# Antibody Fv variants against a bacterial Hit family protein

The binder covered a patch of a bacterial Hit family protein where a short strand and its flanking loops lie beside a helix. The surface was rich in lysine and acidic side chains, with tyrosine and leucine among them. All structures and outcomes here were computed rather than measured, and real binding may differ.

Target sequence: MENCVFCKIINNEIPSEKLYEDEDFIVIKDINPVAPIHLLVIYKKHVPVIHELSEDDQRRFWKIFNIIKKLSEELNFKEYRIVQNNGKQAGQEIPHIHFHVIAGRKFGKIG

Starting Fv, heavy and light variable domains: VH: EVQLVQSGAEVKKPGASVKVSCKASGYTFTFYSISWVRQAPGQRLEWMGYIYLEDGITKYNEKFTGRVTITRDTSASTAYMELSSLRSEDTAVYYCARSKILRGPSYGSEFAYWGQGTLVTVSS VL: DIQMTQSPSSLSASVGDRVTITCRASQDIRNRLNWYQQKPGKAPKLLLYYASKLESGVPSRFSGSGSGTDYTLTISSLQPEDFATYFCQQSYSAPSTFGGGTKVEIK

Predicted starting complex, target first:
Amino acid sequence: MENCVFCKIINNEIPSEKLYEDEDFIVIKDINPVAPIHLLVIYKKHVPVIHELSEDDQRRFWKIFNIIKKLSEELNFKEYRIVQNNGKQAGQEIPHIHFHVIAGRKFGKIG
Amino acid sequence: EVQLVQSGAEVKKPGASVKVSCKASGYTFTFYSISWVRQAPGQRLEWMGYIYLEDGITKYNEKFTGRVTITRDTSASTAYMELSSLRSEDTAVYYCARSKILRGPSYGSEFAYWGQGTLVTVSS
Amino acid sequence: DIQMTQSPSSLSASVGDRVTITCRASQDIRNRLNWYQQKPGKAPKLLLYYASKLESGVPSRFSGSGSGTDYTLTISSLQPEDFATYFCQQSYSAPSTFGGGTKVEIK
């Protein structure tokens, strides 16, 4: 998508500081962090919301936990929250599937 | 600090093989790839291939297909490059190099960390 | 394979000069272009990656620009320690390939 900021980052049209990359995902730091550690695990294919993922797309998501585990060791954080906001009401600002990984402070209850 | 320390210089005859080691320290060895890059005297750098250290998946430059083998020993945090059927044009400095960031298998990289180089001289 | 053509192959310059080195790829490499400095007998040193991003510890007189197939390394005010050979590298597709180098010599 030419108008998607994440697609532009994936295609190196906008400079980024990537922390991880493979054929399906990139990880970058959020530019507006809400915690001392705030990472975005971004699916490289442009799919806006979960219910639009094909079965084949869904199978690629198993590696997310391994990606987060490696980053938690490299960046020395062990306690974190993983958040996927699906849809505007849930807090999605960019309609492109991504996971927030936040860490480095005490977090309140969900909701 | 990240360090890549290579084995010493080698002198070989045509037709022989050479195996160069690259011992890594200062980081989690299996989280990264190691690439091998060579440079003949006065020539450009040539990428030979890489190994993804977690699972041992390799990718080679087809120029070297059948002659280069890249392996690792995870317990020793060491990668190896073996080049067989050596020719005089294989005389070069051989480098190991590591990516700047974490990367999955089959992915190219910017090389932020380099070994000191290993001179391999092939002469009759 | 993606061919990387560097120009010039060598140049002579004085301390304080602005130096420009170009690198052309045989196809679009989506800004996956890295620049290295190499001094005799030493391993290459990464200067810039993603065409324009400065590696940590590299002086700000080094800058990169370009996109698609055409990329440029600029040294805004040449210093004595900058006399070296410079290489570009595409990391877009395997095999990763390097330019032929540009030797920057003292005038």

Residues are numbered sequentially along each chain, not by an antibody scheme. Each variant was built on and compared with the current lead, initially the starting Fv.

Variant 1. As for heavy Tyr107 to Met in CDR-H3, the binder ended up with better predicted binding. Tyrosine had packed against target Glu21 and Asp22 and hydrogen-bonded to Glu21. Methionine kept only the packing, so the bond appeared dispensable, and a flexible side chain may have fitted this spot more easily. This became the current lead.

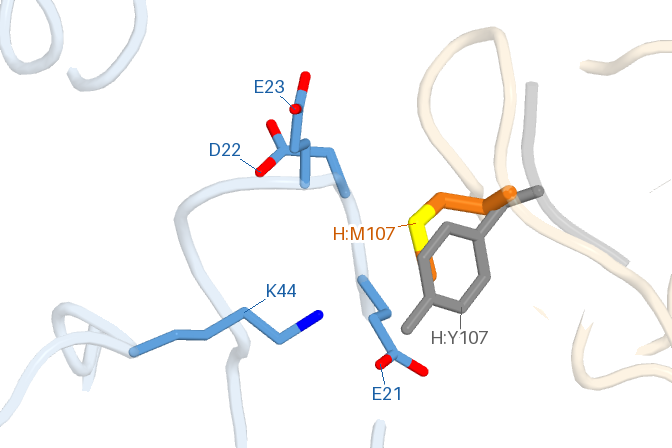
Heavy Tyr107 to Met near target Glu21 and Asp22, with the old side chain gray, the new one orange and target residues blue. These views use one predicted model apiece and draw its polar contacts as dashes; only those that persist from model to model count as bonds in the text.

Variant 2. With heavy Tyr32 to Phe and heavy Ile101 to Glu in place, predicted binding was far weaker. In CDR-H1, Phe32 still touched target Glu74 but lacked the hydroxyl to bond with it. In CDR-H3, Glu101 lost contact with target Tyr20 and brought a negative charge close to target Glu17. The salt bridge from heavy Arg103 to target Glu21 also disappeared. Either mutation could have been responsible.

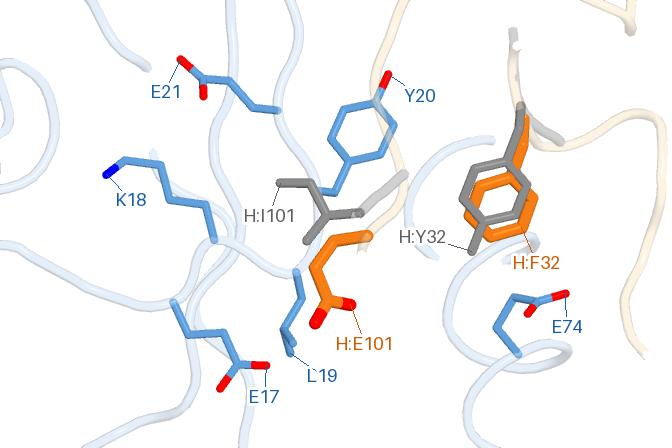
Heavy Tyr32 to Phe and Ile101 to Glu, with target Glu17, Tyr20 and Glu74.

Variant 3. The computed verdict on heavy Gly104 to Pro in CDR-H3 was reduced binding. Glycine had made a backbone-to-backbone hydrogen bond with target Glu21, whereas proline rested against target Asp22 without that bond. Proline has no amide hydrogen and restricts the backbone, which probably disturbed the loop's pairing with the target strand.

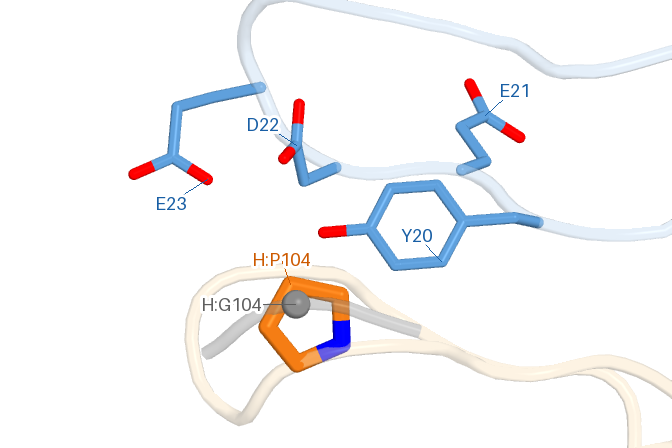
Heavy Gly104 to Pro beside target Glu21 and Asp22.

Variant 4. For this binder, heavy Phe31 to Ser in CDR-H1 was predicted to hinder binding. The ring had lain against Lys70, Glu73 and Glu74 on the target helix, and serine made no lasting contact. Those charged residues have hydrocarbon stems that a ring can cover, and serine was presumably too short to reach them.

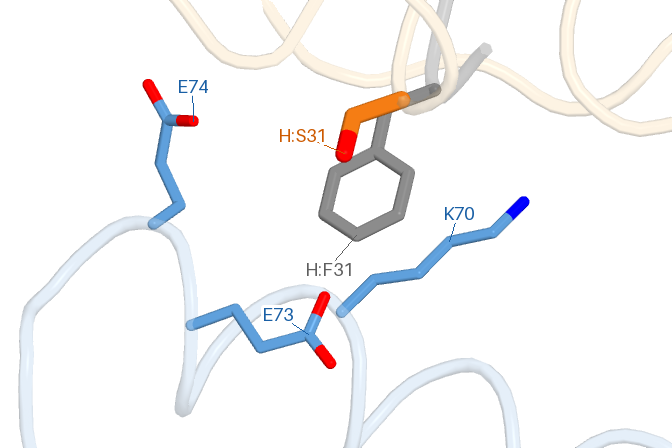
Heavy Phe31 to Ser opposite target Lys70, Glu73 and Glu74.

Variant 5. Provided light Arg30 to Tyr was present in CDR-L1, the binder's grip was expected to stay about the same. Arginine had hydrogen-bonded to target Asn11, while tyrosine only grazed Asn11 and Asn12. Light Tyr50 gained a bond to target Glu21, which may have offset a small loss. The mutation was not kept.

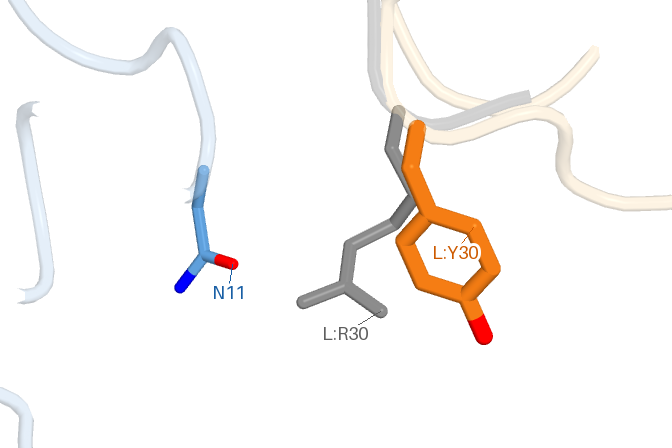
Light Arg30 to Tyr near target Asn11.

Variant 6. As for heavy Phe31 to Tyr, Ile101 to Leu and Gly104 to Tyr together, modelled binding ended up far worse. Tyr31 added a hydrogen bond to target Glu73, and Leu101 retained the packing on target Lys18, Leu19 and Tyr20. Tyr104, however, lost the backbone bond to target Glu21. Heavy Arg103 lost its salt bridge, and heavy Met107 left target Glu21 and Asp22. Bulk at heavy position 104 plausibly displaced the loop, though it was not tested alone.

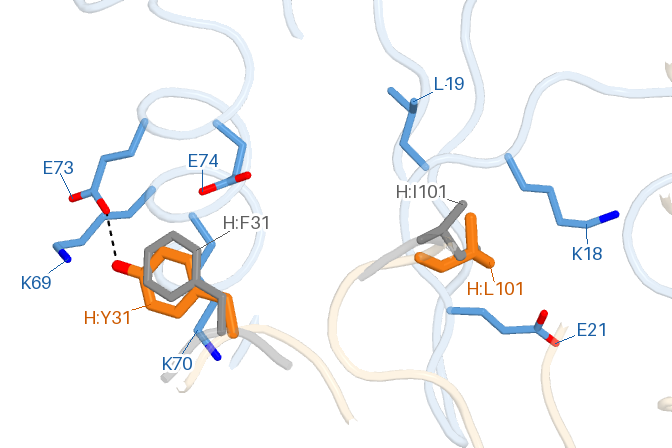
Heavy Phe31 to Tyr and Ile101 to Leu, with target Lys18, Leu19, Lys70 and Glu73.

Variant 7. With heavy Phe31 to Tyr and heavy Ile101 to Thr in place, predicted binding was weaker than for the current lead. Tyr31 kept its helix packing and again bonded to target Glu73, but the smaller, more polar Thr101 lost target Leu19. Heavy Tyr52 lost its bond to target Lys70, and the heavy Arg103 salt bridge broke. The added bond evidently did not make up for these losses.

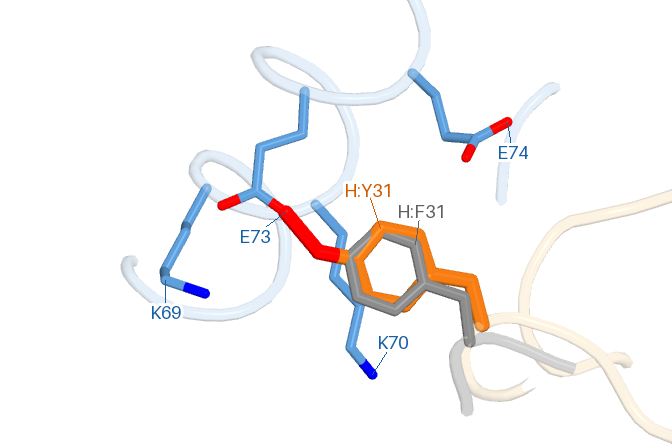
Heavy Phe31 to Tyr against target Lys70, Glu73 and Glu74.

Variant 8. The computed verdict on light Tyr50 to Phe with light Lys53 to Leu, both in CDR-L2, was improved binding. Phe50 packed on target Asn12 and Lys18 as tyrosine had. Leu53 gave up a salt bridge to target Glu17 and only brushed target Pro15, Ser16 and Glu17. Elsewhere, heavy Thr28 gained a bond to target Glu73, and heavy Leu102 a backbone bond to target Leu19. The local contacts did not readily explain the gain. Both mutations entered the current lead.

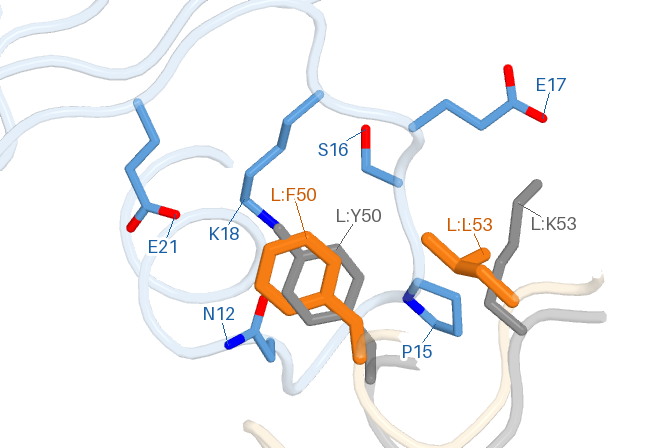
Light Tyr50 to Phe and Lys53 to Leu, with target Asn12, Pro15, Glu17 and Lys18.

Variant 9. For this binder, combining heavy Phe31 to Trp, heavy Leu102 to Val and light Tyr49 to Gly was predicted to hinder binding greatly. Trp31 covered the same helix residues as phenylalanine. Leu102 in CDR-H3 had reached target Tyr20, Lys70, Leu71 and Glu74, but the shorter valine packed only on Tyr20 and lost the backbone bond to target Leu19. Gly49 removed a framework ring that had just grazed target Glu17. Lost helix contact was a likely cause, although no mutation was isolated.

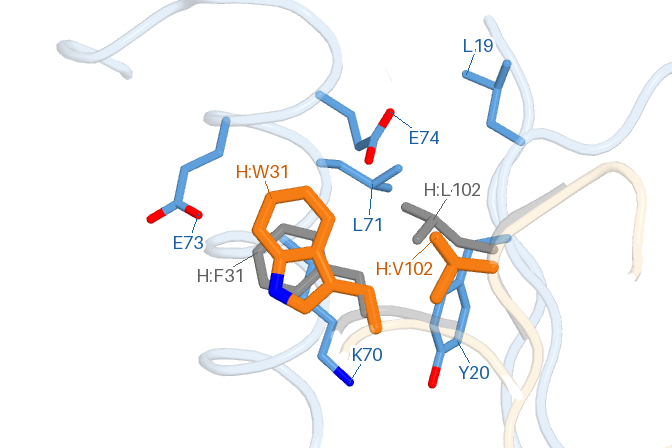
Heavy Leu102 to Val and Phe31 to Trp, with target Tyr20, Lys70, Leu71 and Glu74.

Variant 10. Provided light Phe50 was returned to Tyr, the modelled grip held about steady. Both rings packed on target Asn12 and Lys18, and the hydroxyl added a bond to target Glu21 without evident benefit. This suggested that light Leu53 had supplied the gain in variant 8. The current lead kept Phe50.

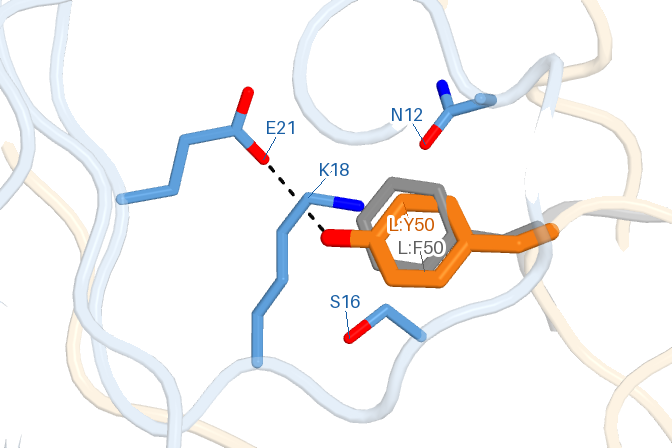
Light Phe50 to Tyr near target Asn12, Lys18 and Glu21.

Variant 11. As for heavy Ile101 to Trp, the binder ended up binding worse in the prediction. In the current lead, isoleucine had packed only on target Lys18, whereas tryptophan also reached Glu17 and Leu19. But heavy Arg103 lost its salt bridge to target Glu21, and heavy Thr28 its bond to target Glu73. The large ring may have shifted the loop at the expense of these pairings.

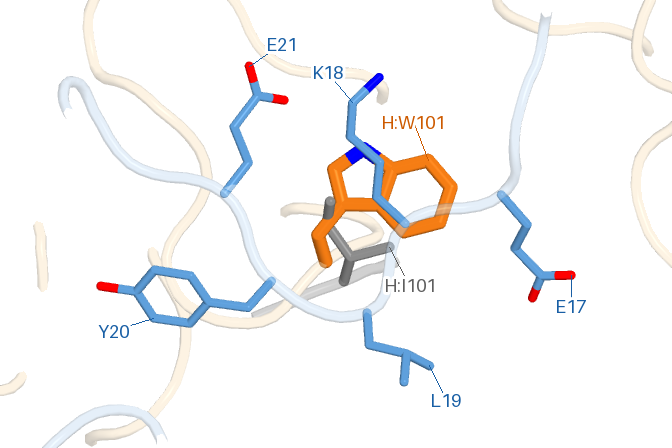
Heavy Ile101 to Trp along target Glu17, Lys18 and Leu19.

Variant 12. With heavy Ile57 to Thr, heavy Leu102 to Ile and light Phe50 to Tyr in place, predicted binding was stronger. Heavy position 57 in CDR-H2 made no stable target contact before or after. Ile102 lost target Leu71 and the backbone bond to Leu19, but still spanned target Tyr20, Lys70 and Glu74 and bonded to the Glu21 backbone. Tyr50 bonded to target Glu21, heavy Ile101 regained target Leu19, and light Leu53 packed on target Ser16. Since Tyr50 alone had been neutral, the heavy mutations probably contributed, though the contacts did not show how. All three were carried forward.

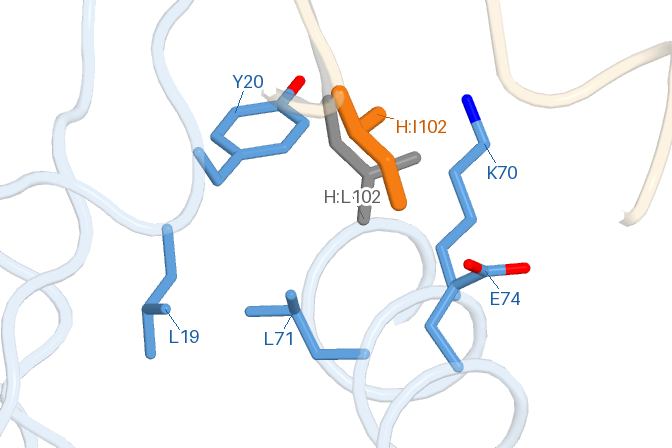
Heavy Leu102 to Ile among target Tyr20, Lys70, Leu71 and Glu74.

Variant 13. The computed verdict on heavy Phe31 to Ser, heavy Tyr32 to Arg and light Leu53 to Lys was greatly reduced binding. Ser31 lost nearly all helix contact, much as in variant 4. Arg32 replaced packing and a hydrogen bond on target Glu74 with a salt bridge. Lys53 traded packing on target Pro15 and Ser16 for a bond to the Ser16 backbone. The new polar contacts apparently could not replace the lost packing.

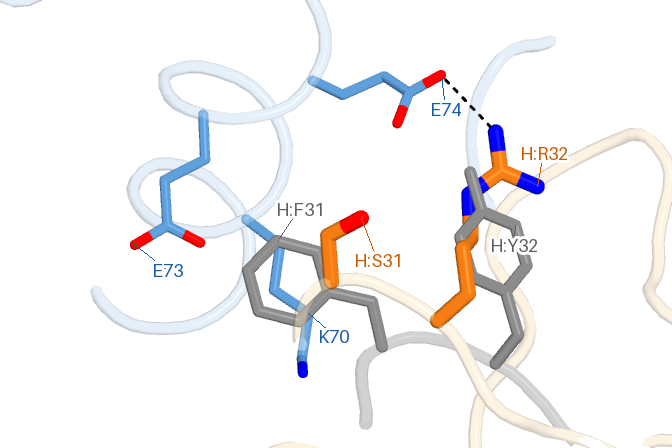
Heavy Phe31 to Ser and Tyr32 to Arg, facing target Lys70, Glu73 and Glu74.

Variant 14. For this binder, light Tyr49 to Leu was predicted to be roughly neutral. The framework tyrosine had only skimmed target Glu17, and leucine made no persistent contact. Light Tyr50 lost its bond to target Glu21, again suggesting that this bond mattered little. The current lead was unchanged.

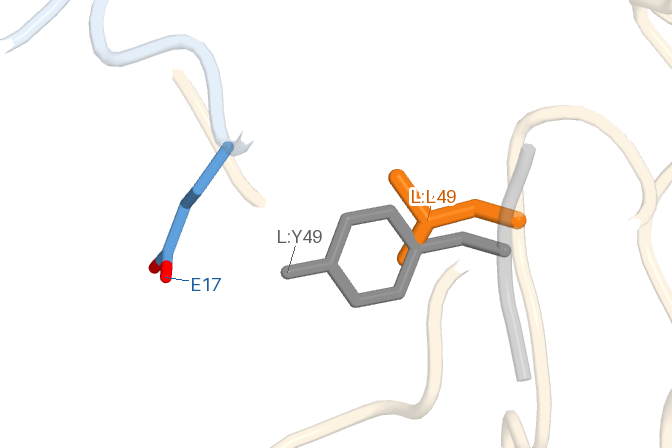
Light Tyr49 to Leu near target Glu17.

Variant 15. Provided heavy Glu54 to Asp and heavy Gly104 to Glu were present, the binder's hold was expected to loosen sharply. In CDR-H2, aspartate, one carbon shorter, lost the salt bridge to target Lys70. Glu104 kept the backbone bond to target Glu21 and added a bond to target Tyr20, but placed its negative charge beside target Asp22. The lost attraction and the new repulsion could both have contributed.

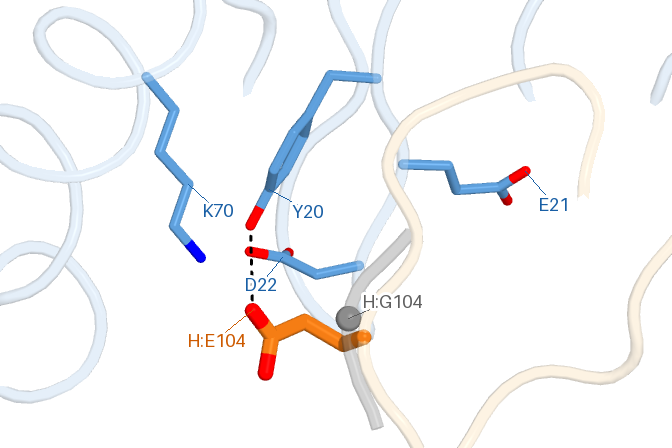
Heavy Gly104 to Glu near target Tyr20, Glu21 and Asp22.

Variant 16. As for heavy Lys100 to Tyr with heavy Ile102 to Thr, predicted binding ended up far worse. The binder could not be placed reliably, so its new contacts were unknown. Lys100 in CDR-H3 had only grazed target Glu17, while Ile102 had spanned strand and helix. A smaller, polar threonine may have filled that space poorly, but the mutations were not separated.

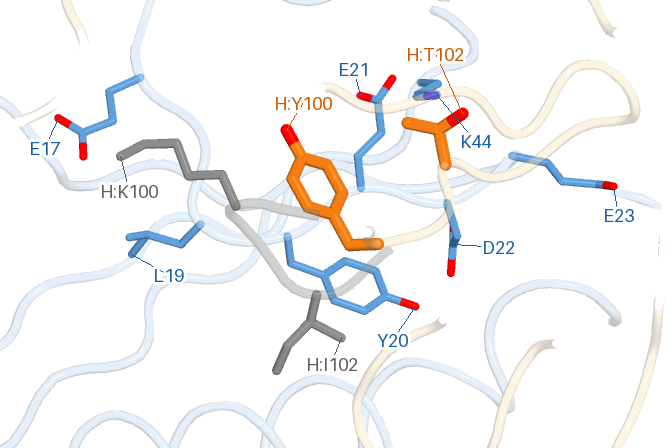
Heavy Ile102 to Thr and Lys100 to Tyr, laid onto the current lead's pose, with target Glu17, Tyr20 and Glu21.

Variant 17. With heavy Lys100 to Ile, heavy Gly104 to Thr and light Tyr49 to Gln in place, predicted binding was far weaker, and no trustworthy pose emerged. Lys100 and Tyr49 had lain at the fringe near target Glu17, while Gly104 had bonded to the target Glu21 backbone. Branched threonine may not have suited the loop, although losing Lys100, as in variant 16, could also have mattered.

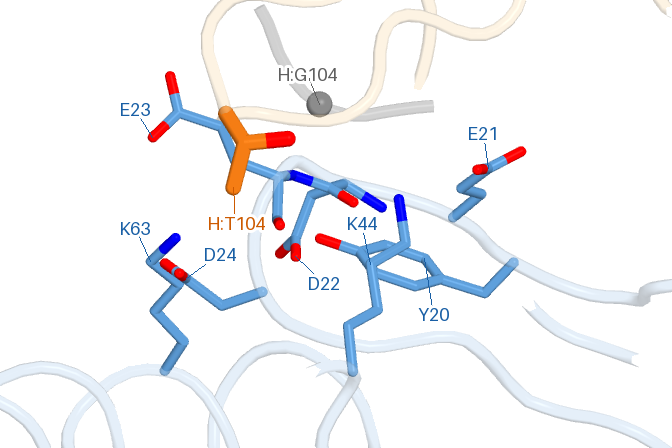
Heavy Gly104 to Thr, laid onto the current lead's pose, near target Tyr20, Glu21 and Asp22.

The best design overall was variant 12, which had a confidently modelled interface and far better predicted binding than the starting Fv. It differed from the start by heavy Ile57 to Thr, Leu102 to Ile and Tyr107 to Met, and light Lys53 to Leu.

Final sequence: VH: EVQLVQSGAEVKKPGASVKVSCKASGYTFTFYSISWVRQAPGQRLEWMGYIYLEDGTTKYNEKFTGRVTITRDTSASTAYMELSSLRSEDTAVYYCARSKIIRGPSMGSEFAYWGQGTLVTVSS VL: DIQMTQSPSSLSASVGDRVTITCRASQDIRNRLNWYQQKPGKAPKLLLYYASLLESGVPSRFSGSGSGTDYTLTISSLQPEDFATYFCQQSYSAPSTFGGGTKVEIK

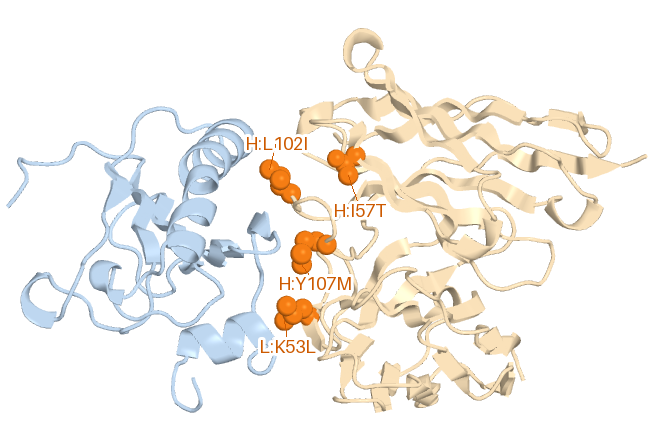
The final complex, with the target pale blue, the binder pale orange and the side chains that differ from the start as orange spheres.

Along the target strand, the predictions favored a CDR-H3 that paired with the Glu21 backbone, with Ile at heavy 101, Ile or Leu at heavy 102 reaching across to the helix, and Gly at heavy 104. Every variant replacing Gly104 or Ile101 fared worse, though mostly alongside other mutations. Each Ile101 replacement also lost the salt bridge from heavy Arg103 to target Glu21, a residue that light Arg32 paired with too. Met was preferred to Tyr at heavy 107.

On the target helix, the predictions favored heavy Phe31 over Lys70, Glu73 and Glu74, and the best design kept heavy Tyr32 on Glu74 and heavy Tyr52 and Glu54 on Lys70. On the light chain, they favored Leu53 near target Pro15 and accepted Phe or Tyr at position 50, with some latitude at positions 30 and 49. They argued against shrinking heavy 31 or 102, putting acidic side chains near target Glu17 or Asp22, and trading packing for extra polar contacts.